The target is the Bet v I/Major latex protein domain-containing protein from Marchantiales, or possibly one domain of it.

Target sequence: MTLMKQGMQVEVELRVPLQKLWEALKNLNLLASKIAPNLTHQILEGDGGVGTVNLIQFGDGRYEKELVDMIDERTHTLVATVMTGGMDVKYNQYKKTVALSPARNGATTIACWRAEYAPVAESTPSGLSRDNALSFFKALESFLNTTRNPYA

Starting binder sequence: GYRLRSWRTGRDPDRAVADLRERVRRDPRENDGVTVEREGDWVVFDLPEDRSPAELADAYDEYYARNA

Predicted starting complex, target first:
């Protein structure tokens, strides 16, 4: 039986300048618990660059352990391989991409989250990952727009 | 607004779009501002900011699972 490859993506315009969003995404280990009350983002290995292993916990027992594959400062793109995800969710070759691009007016940013994966047979892909990504982007937008000193 | 995209190789995106448009059409008051289109092998939803993506994205995921 051939494993079905799948992909999902969300794009949303955020009212935050691109560079501010990019710096926040590169420093989520400092910001995650401030952005959302049950979100944690820990560096398990590495220094935050390529080859870093992160643990992301969502507060309901779901988690992702990811290896950072690429950080491209020119295209504002981060690519990671999710090695494990959640207590009850299994994926083959789950690759996550987060990318930012300027919106037409220059004051706002198009944030994109994409996942590509081959689910294990009998596994059902979950729409919760798209909801989590959208909710995260909107929470990050709100946090950056209402917090004077996000790194304090 | 925001856009959701989803695909699975080996599926007919045209049929998926047609079925999902029918689901959107069944409740036009609840689905005002929602569109479903094909873009290549993607099924693409455009949603207003006050709509939950889970209901429509999960409906697509359930459709895809049932028709596997």
């Amino acid at each position: 039986m051939t494993l079905m490859k799948q992909g999902m993506q969300v794009e949303v315009e955020l009212r935050v300048p691109l560079q501010k969003l990019w710096e926040a995404l590169k420093n989520l280990n400092l910001l995650a618990s401030k952005i959302a009350p049950n979100l944690t983002h820990q560096i398990l290995e590495g220094d935050g660059g390529v080859g870093t292993v992160n643990l992301i916990q969502f507060g309901d027992g779901r988690y992702e352990k990811e290896l950072v594959d690429m950080i491209d400062e020119r295209t504002h793109t981060l690519v990671a391989t999710v090695m494990t995800g959640g207590m009850d969710v299994k994926y083959n070759q789950y690759k996550k991409t987060v990318a930012l691009s300027p919106a037409r007016n220059g004051a706002t940013t198009i944030a994109c989250w994409r996942a590509e994966y081959a689910p294990v047979a009998e596994s059902t892909p979950s729409g919760l990952s798209r909801d989590n990504a959208l909710s995260f982007f909107k929470a990050l937008e709100s946090f950056l727009n209402t917090t004077r000193n996000p790194y304090a | 607004g925001y856009r959701l995209r989803s695909w699975r190789t080996g599926r007919d995106p045209d049929r998926a779009v047609a079925d999902l448009r029918e689901r959107v059409r069944r409740d036009p008051r609840e689905n005002d501002g929602v569109t479903v289109e094909r873009e290549g092998d993607w099924v693409v939803f455009d949603l207003p900011e006050d709509r939950s993506p889970a209901e429509l994205a999960d409906a697509y995921d359930e459709y895809y699972a049932r028709n596997a």

Every structure described here, and every gain, loss or tie, is a computational estimate rather than a measurement.

The first candidate carried R3Y, in the binder's first strand, where R3 formed a backbone-to-backbone hydrogen bond with target E11. It underperformed in silico, and the starting design remained the template, the best design so far. No reliable pose emerged. Tyrosine can make the same backbone bond, so the cause may have been its bulky ring or the lost positive charge near E11.

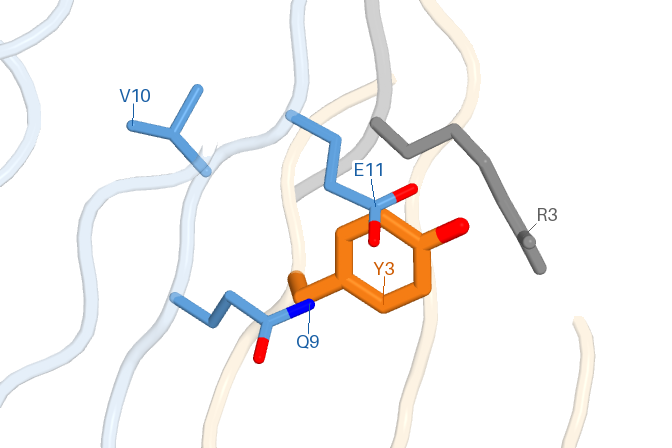
R3Y laid onto the template's pose near target Q9, V10 and E11, with the old side chain gray, the new one orange and target residues blue. Throughout, dashed lines are the polar contacts of just the one model drawn; a bond that most other predictions lack is treated as absent in the text.

R3K/T9I revisited that position and also changed the binder loop after the strand, where T9 hydrogen-bonded to the backbone of target K5. The pair was predicted to destabilize the complex and was dropped. The binder's placement was again uncertain. Lysine keeps the charge, whereas isoleucine lacks threonine's hydroxyl, but either edit could have been responsible.

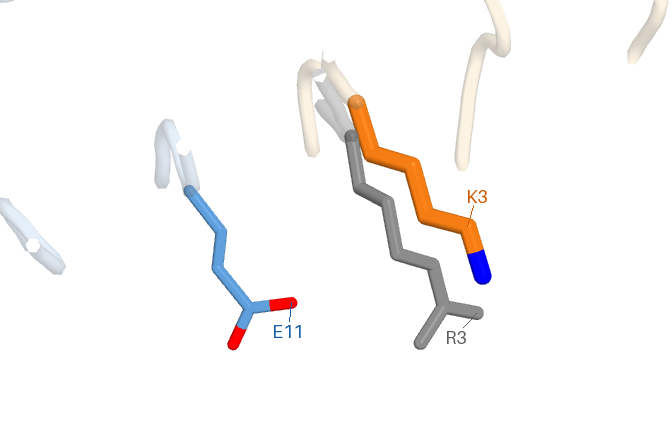
R3K beside target E11.

L4N replaced a first-strand leucine that rested against target V10. This candidate was expected to be a weaker binder, so the template stood. The model found no dependable pose, plausibly because a polar amide is a poor substitute for leucine against a hydrophobic valine.

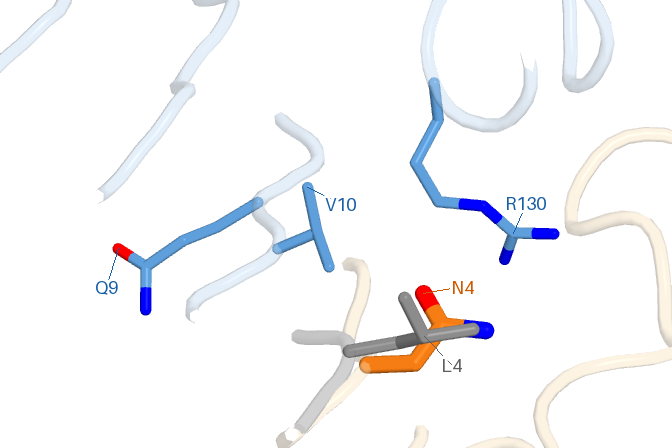
L4N with target Q9, V10 and R130.

In the binder's second helix, A57I enlarged an alanine that only grazed target R130. It outperformed the template in silico and took its place. I57 also just brushed R130, while binder R5, W42 and P53 lost contacts with target R130, G7 and L134, respectively. These changes do not explain the gain.

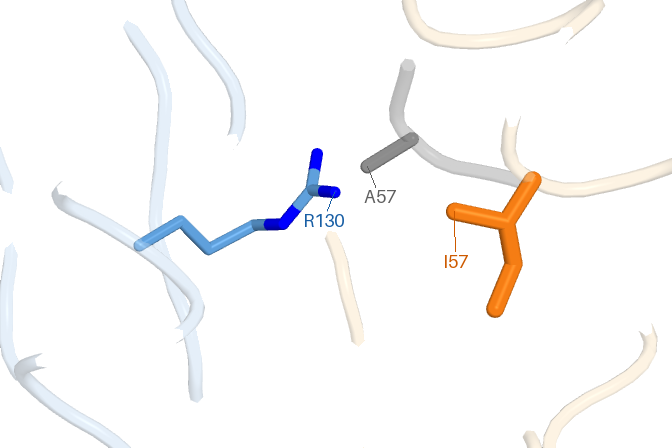
A57I next to target R130.

R8M/Y64F altered first-strand R8, which packed on target M4 and Q6, and second-helix Y64, which lightly touched Q6. A much weaker binder was expected, and neither edit was kept. There was no trustworthy pose to inspect. Both edits removed polar groups near Q6, which may have mattered, but their effects could not be separated.

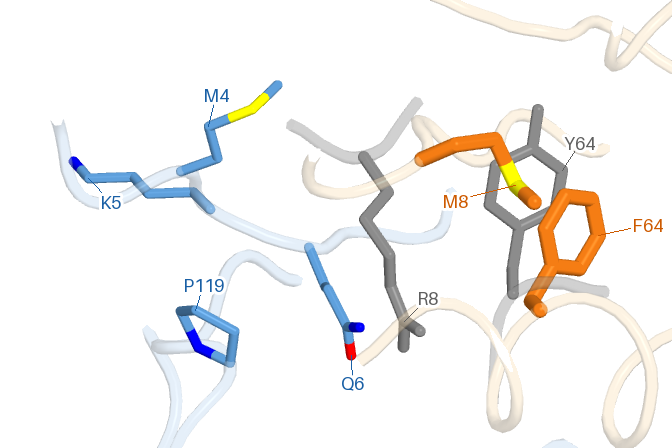
R8M/Y64F with target M4, K5, Q6 and P119.

T9S/A54S came next. Binder T9 hydrogen-bonded to the backbone of target K5, while A54, in the second helix, had no consistent partner. Together the edits were predicted to stabilize the complex greatly, and this candidate became the template. S9 kept the bonds to K5, packed against it and also reached the backbone of target L3. S54 had no consistent partner either. Elsewhere, binder D61 gained a hydrogen bond to target S126, and binder R8 left target M4. Serine may have fitted the target's backbone more easily without threonine's methyl group, although neither edit was tested alone.

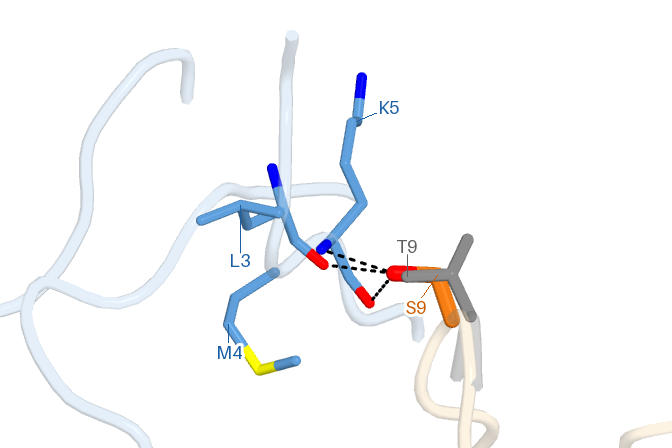
T9S beside target L3, M4 and K5.

R8L changed an arginine that now packed on target Q6 and hydrogen-bonded to the backbone of target E122. It underperformed by a wide margin in silico and was discarded. No convincing pose was found. As a single edit, it showed that position 8 mattered in its own right, probably because leucine has neither arginine's reach nor its polar tip.

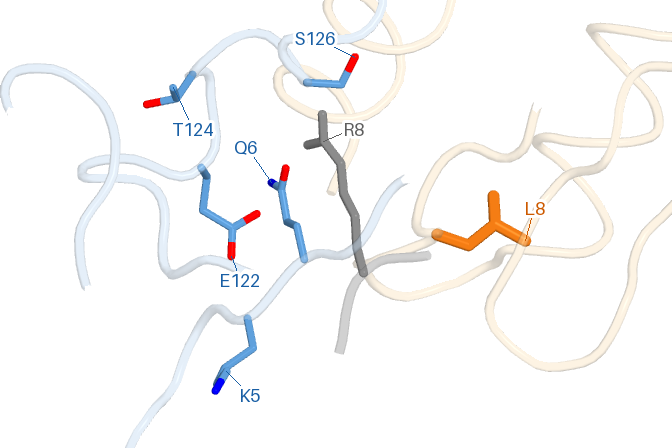
R8L laid onto the template's pose near target K5, Q6, E122, T124 and S126.

At the binder's C-terminus, A68R replaced an alanine lying against target E122. The edit was predicted to destabilize the complex and was not retained. R68 made no lasting target contact, and binder D61 lost its hydrogen bond to target S126. An opposite charge nearby did not guarantee a salt bridge, perhaps because a long side chain at a chain end is too mobile.

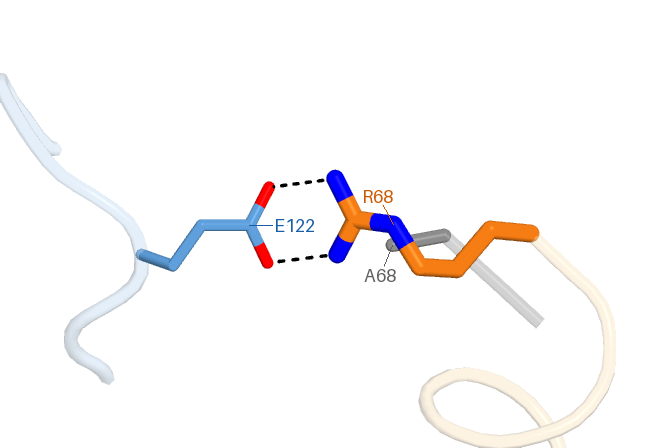
A68R near target E122.

R3E/D58M reversed the charge of binder R3, still backbone-paired with target E11, and replaced second-helix D58, which had no stable contact. The result was expected to be a weaker binder, leaving the template unchanged. E3 preserved the backbone bond but put a negative charge close to E11. M58 found no partner, while binder R8 regained target M4 and binder D61 formed a salt bridge with target R130. Repulsion may have contributed, though it cannot account for the earlier tyrosine and lysine candidates, and D58M was not isolated.

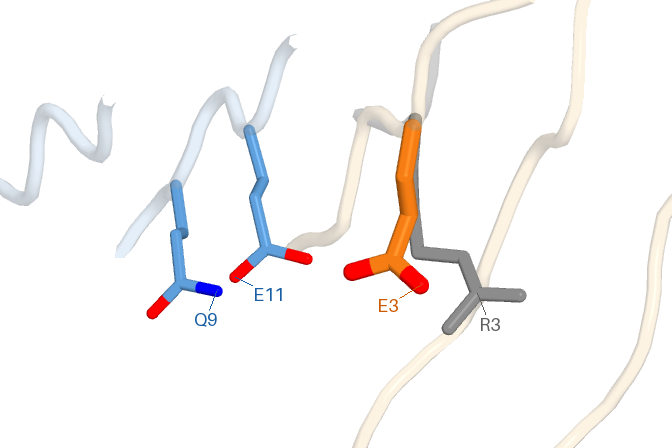
R3E with target Q9 and E11.

R8K/P53R changed binder R8, with its contacts to target Q6 and E122, and second-helix P53, which skimmed target D131. In silico the candidate underperformed severely and was set aside. K8 packed on target M4 and Q6 but lacked the bond to E122, while R53 packed on D131 and came close to the like charge of target R130. Binder W42 regained target G7, and binder D61 traded its bond to target S126 for a salt bridge with R130. Either the loss of arginine's branched tip at position 8 or repulsion at position 53 could have been costly.

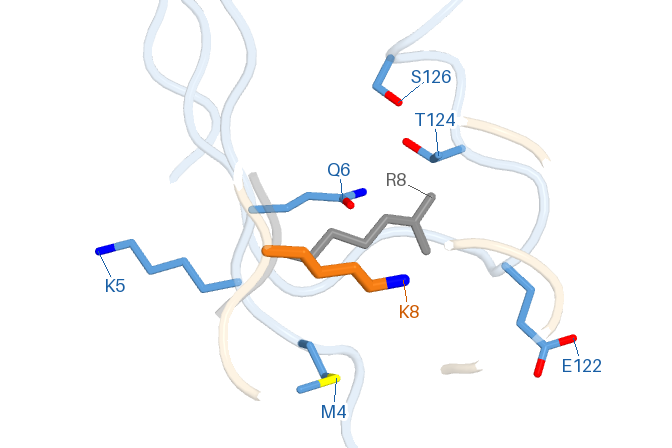
R8K among target M4, K5, Q6, E122, T124 and S126.

S6L replaced a first-strand serine that hydrogen-bonded to the backbone of target G7. This candidate was expected to be a stronger binder and was adopted as the template. L6 packed on target M8, and salt bridges appeared from binder R5 to target E11 and from binder D58 to target R130. Covering a hydrophobic methionine was probably worth more than the serine's hydrogen bond, and may have helped seat the rest of the interface.

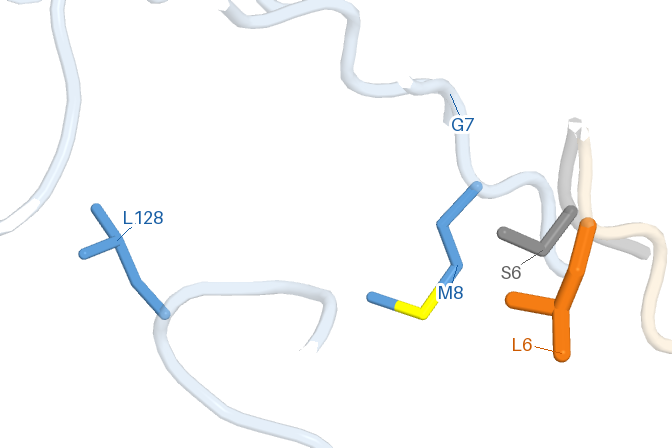
S6L with target G7, M8 and L128.

E49S removed a binder loop glutamate that formed a salt bridge with target K138. Predicted stability was essentially unchanged, so E49 stayed. S49 made only glancing contact with target L134 and K138, and binder L4 and R5 lost their packing on target M8 and Q9. The bridge apparently added little, as is common when water competes for the charges.

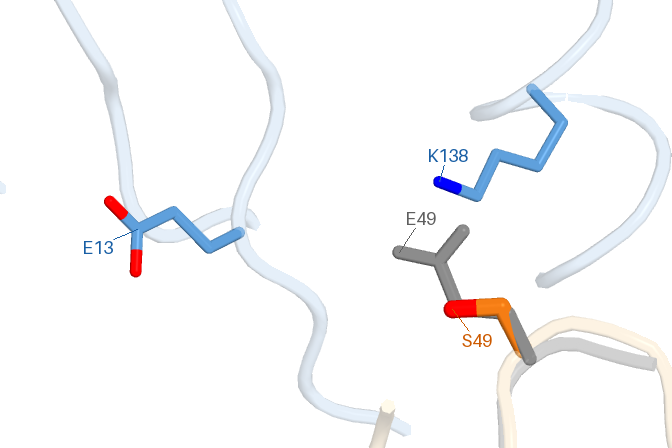
E49S near target E13 and K138.

Near the start of the first strand, Y2E replaced a tyrosine packed against target V12 and L134. It was predicted to destabilize the complex sharply and was rejected. E2 still touched both residues and added a salt bridge with target K138. Binder P53 regained target L134, while binder R5 lost its bridge to target E11. The new ion pair probably could not repay the cost of putting a charge where an aromatic ring had covered a hydrophobic patch.

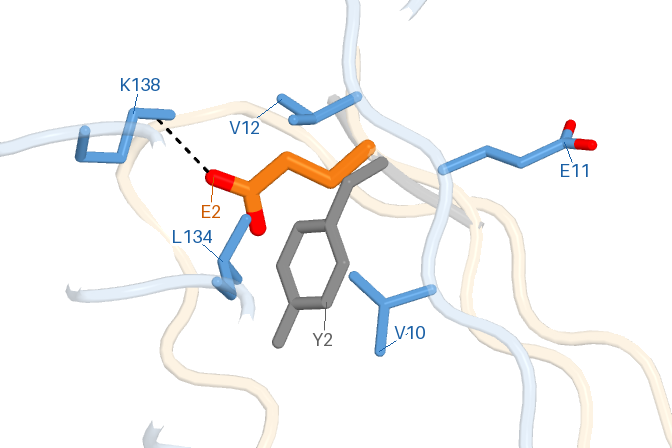
Y2E with target V10, E11, V12, L134 and K138.

D58N neutralized the second-helix aspartate that now paired with target R130. It performed about as well as the template in silico and was not carried forward. N58 had no persistent target contact, suggesting that this salt bridge was also dispensable.

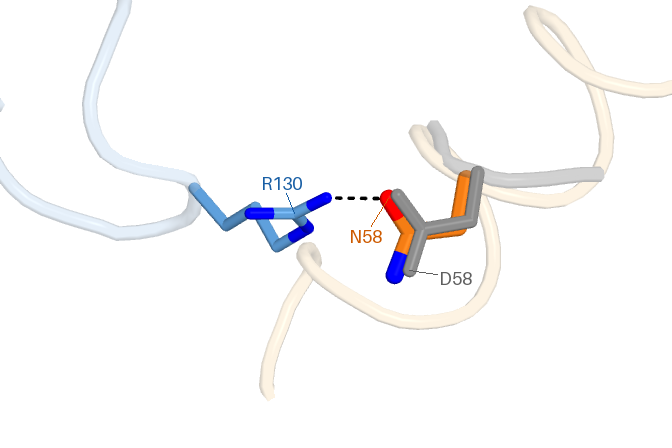
D58N beside target R130.

Further along that helix, D61Q changed a residue that packed on target P125 and S126 and hydrogen-bonded to both the side chain and backbone of S126. Neither a stronger nor a weaker binder was expected, and D61 remained. Q61 merely brushed target Y117, T124 and P125, and binder L4 and R5 lost packing on target M8 and Q9. The contacts do not explain why so much could be lost at so little cost.

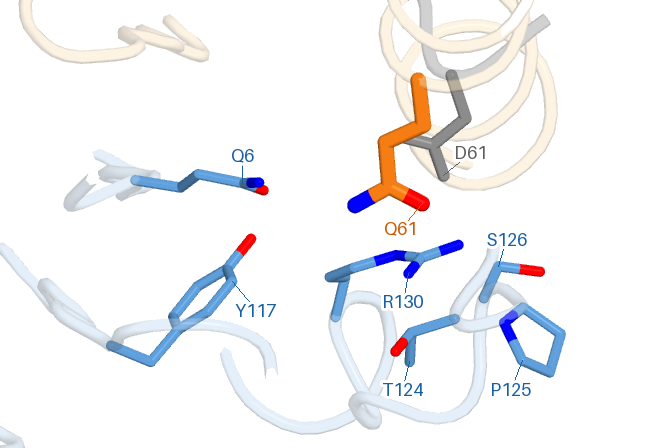
D61Q with target Q6, Y117, T124, P125, S126 and R130.

I57R replaced the second-helix isoleucine, which by now packed on target R130. The candidate underperformed in silico, so isoleucine was retained. R57 still packed there and formed a salt bridge with target D131, but it brought its positive charge close to R130, and binder W42 lost contact with target Q9. Repulsion may have outweighed the bridge, whereas isoleucine could lie along the arginine's hydrocarbon stem without that penalty.

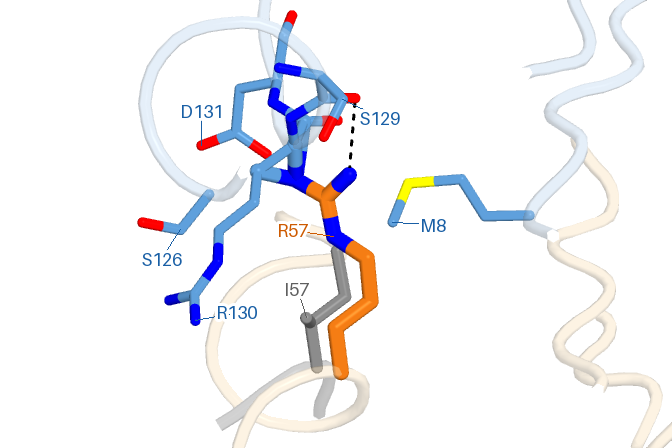
I57R among target M8, S126, S129, R130 and D131.

E49D shortened the binder loop residue that bridged to target K138. The edit was predicted to leave stability about the same, and the template was kept. D49 preserved the bridge, consistent with a position tolerant of different side-chain lengths.

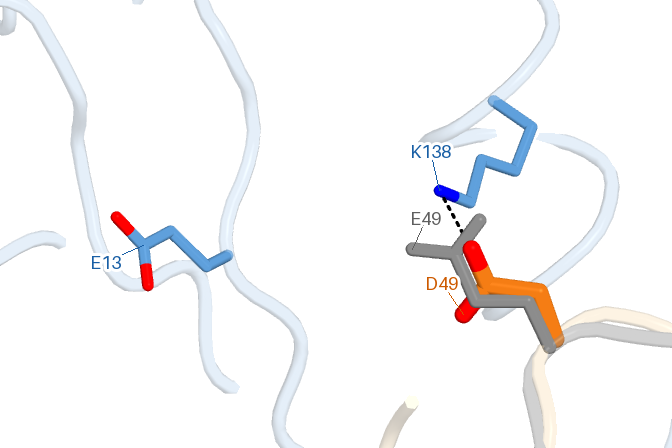
E49D near target E13 and K138.

In the loop before the second helix, S52A removed a hydroxyl that hydrogen-bonded to target D131. The candidate roughly matched the template in silico and did not replace it. A52 made no regular target contact, so that bond seemed to contribute little.

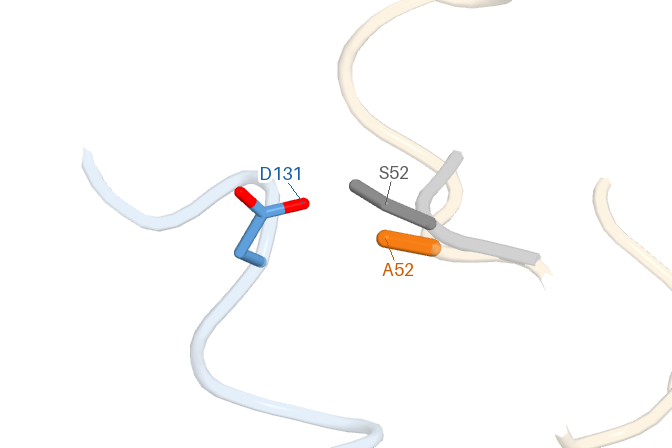
S52A beside target D131.

R5S/G33S changed first-strand R5, which backbone-paired with target Q9, packed on it and bridged to target E11, along with G33, a loop residue without a steady target contact. A binder of similar strength was expected, and the template stayed. S5 kept only the backbone bond, and S33 gained no partner. Binder R3 took over the salt bridge with E11, which may have offset the loss.

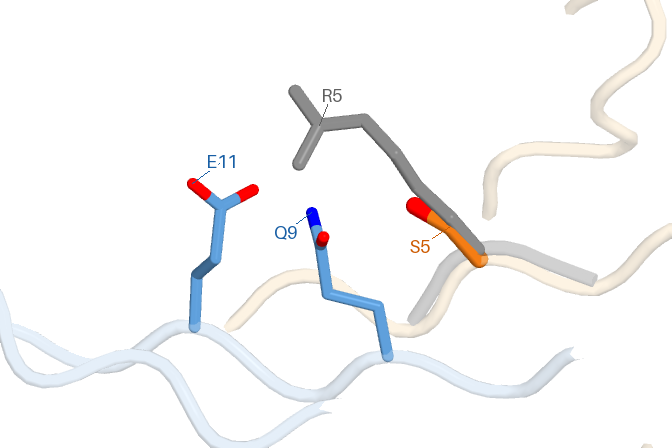
R5S with target Q9 and E11.

The best design overall carried S6L/T9S/A54S/A57I and was expected to be a much stronger binder than the starting design. Its interface was modelled with confidence and included a hydrogen bond from binder S54 to target D131 and a salt bridge from binder R11 to target E122.

Final binder sequence: GYRLRLWRSGRDPDRAVADLRERVRRDPRENDGVTVEREGDWVVFDLPEDRSPSELIDAYDEYYARNA

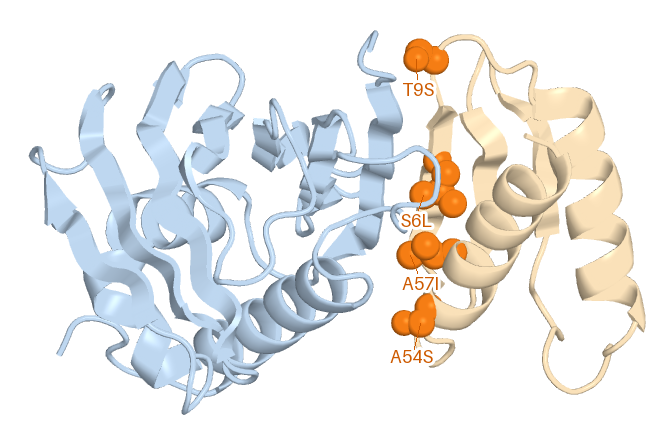
The whole final complex, with the target pale blue, the binder pale orange and the side chains that differ from the start shown as orange spheres.

For this target, the predictions favor a binder strand that pairs through binder positions 3, 5, 7 and 9 with the backbone of target E11, Q9, G7 and K5. They also favor hydrophobic cover along that strand: tyrosine at position 2 over target V12 and L134, and leucines at positions 4 and 6 by target M8. Binder W7 and W42 packed against the same target strand but were never varied. Arginine appeared best at position 8, beside target Q6, and at position 3, beside target E11, although most alternatives came with a second edit. Serines at positions 9 and 54 were favored as a pair, and isoleucine was preferred at position 57, against target R130.

The predictions argue against charged or small polar residues on the hydrophobic patches, negative charge beside target E11, positive charge beside target R130, and arginine at the binder's C-terminus. The polar side chains at binder positions 5, 49, 52, 58 and 61 were replaceable with little computed effect in the candidates tried, so their salt bridges and hydrogen bonds deserve lower priority than strand pairing and hydrophobic packing.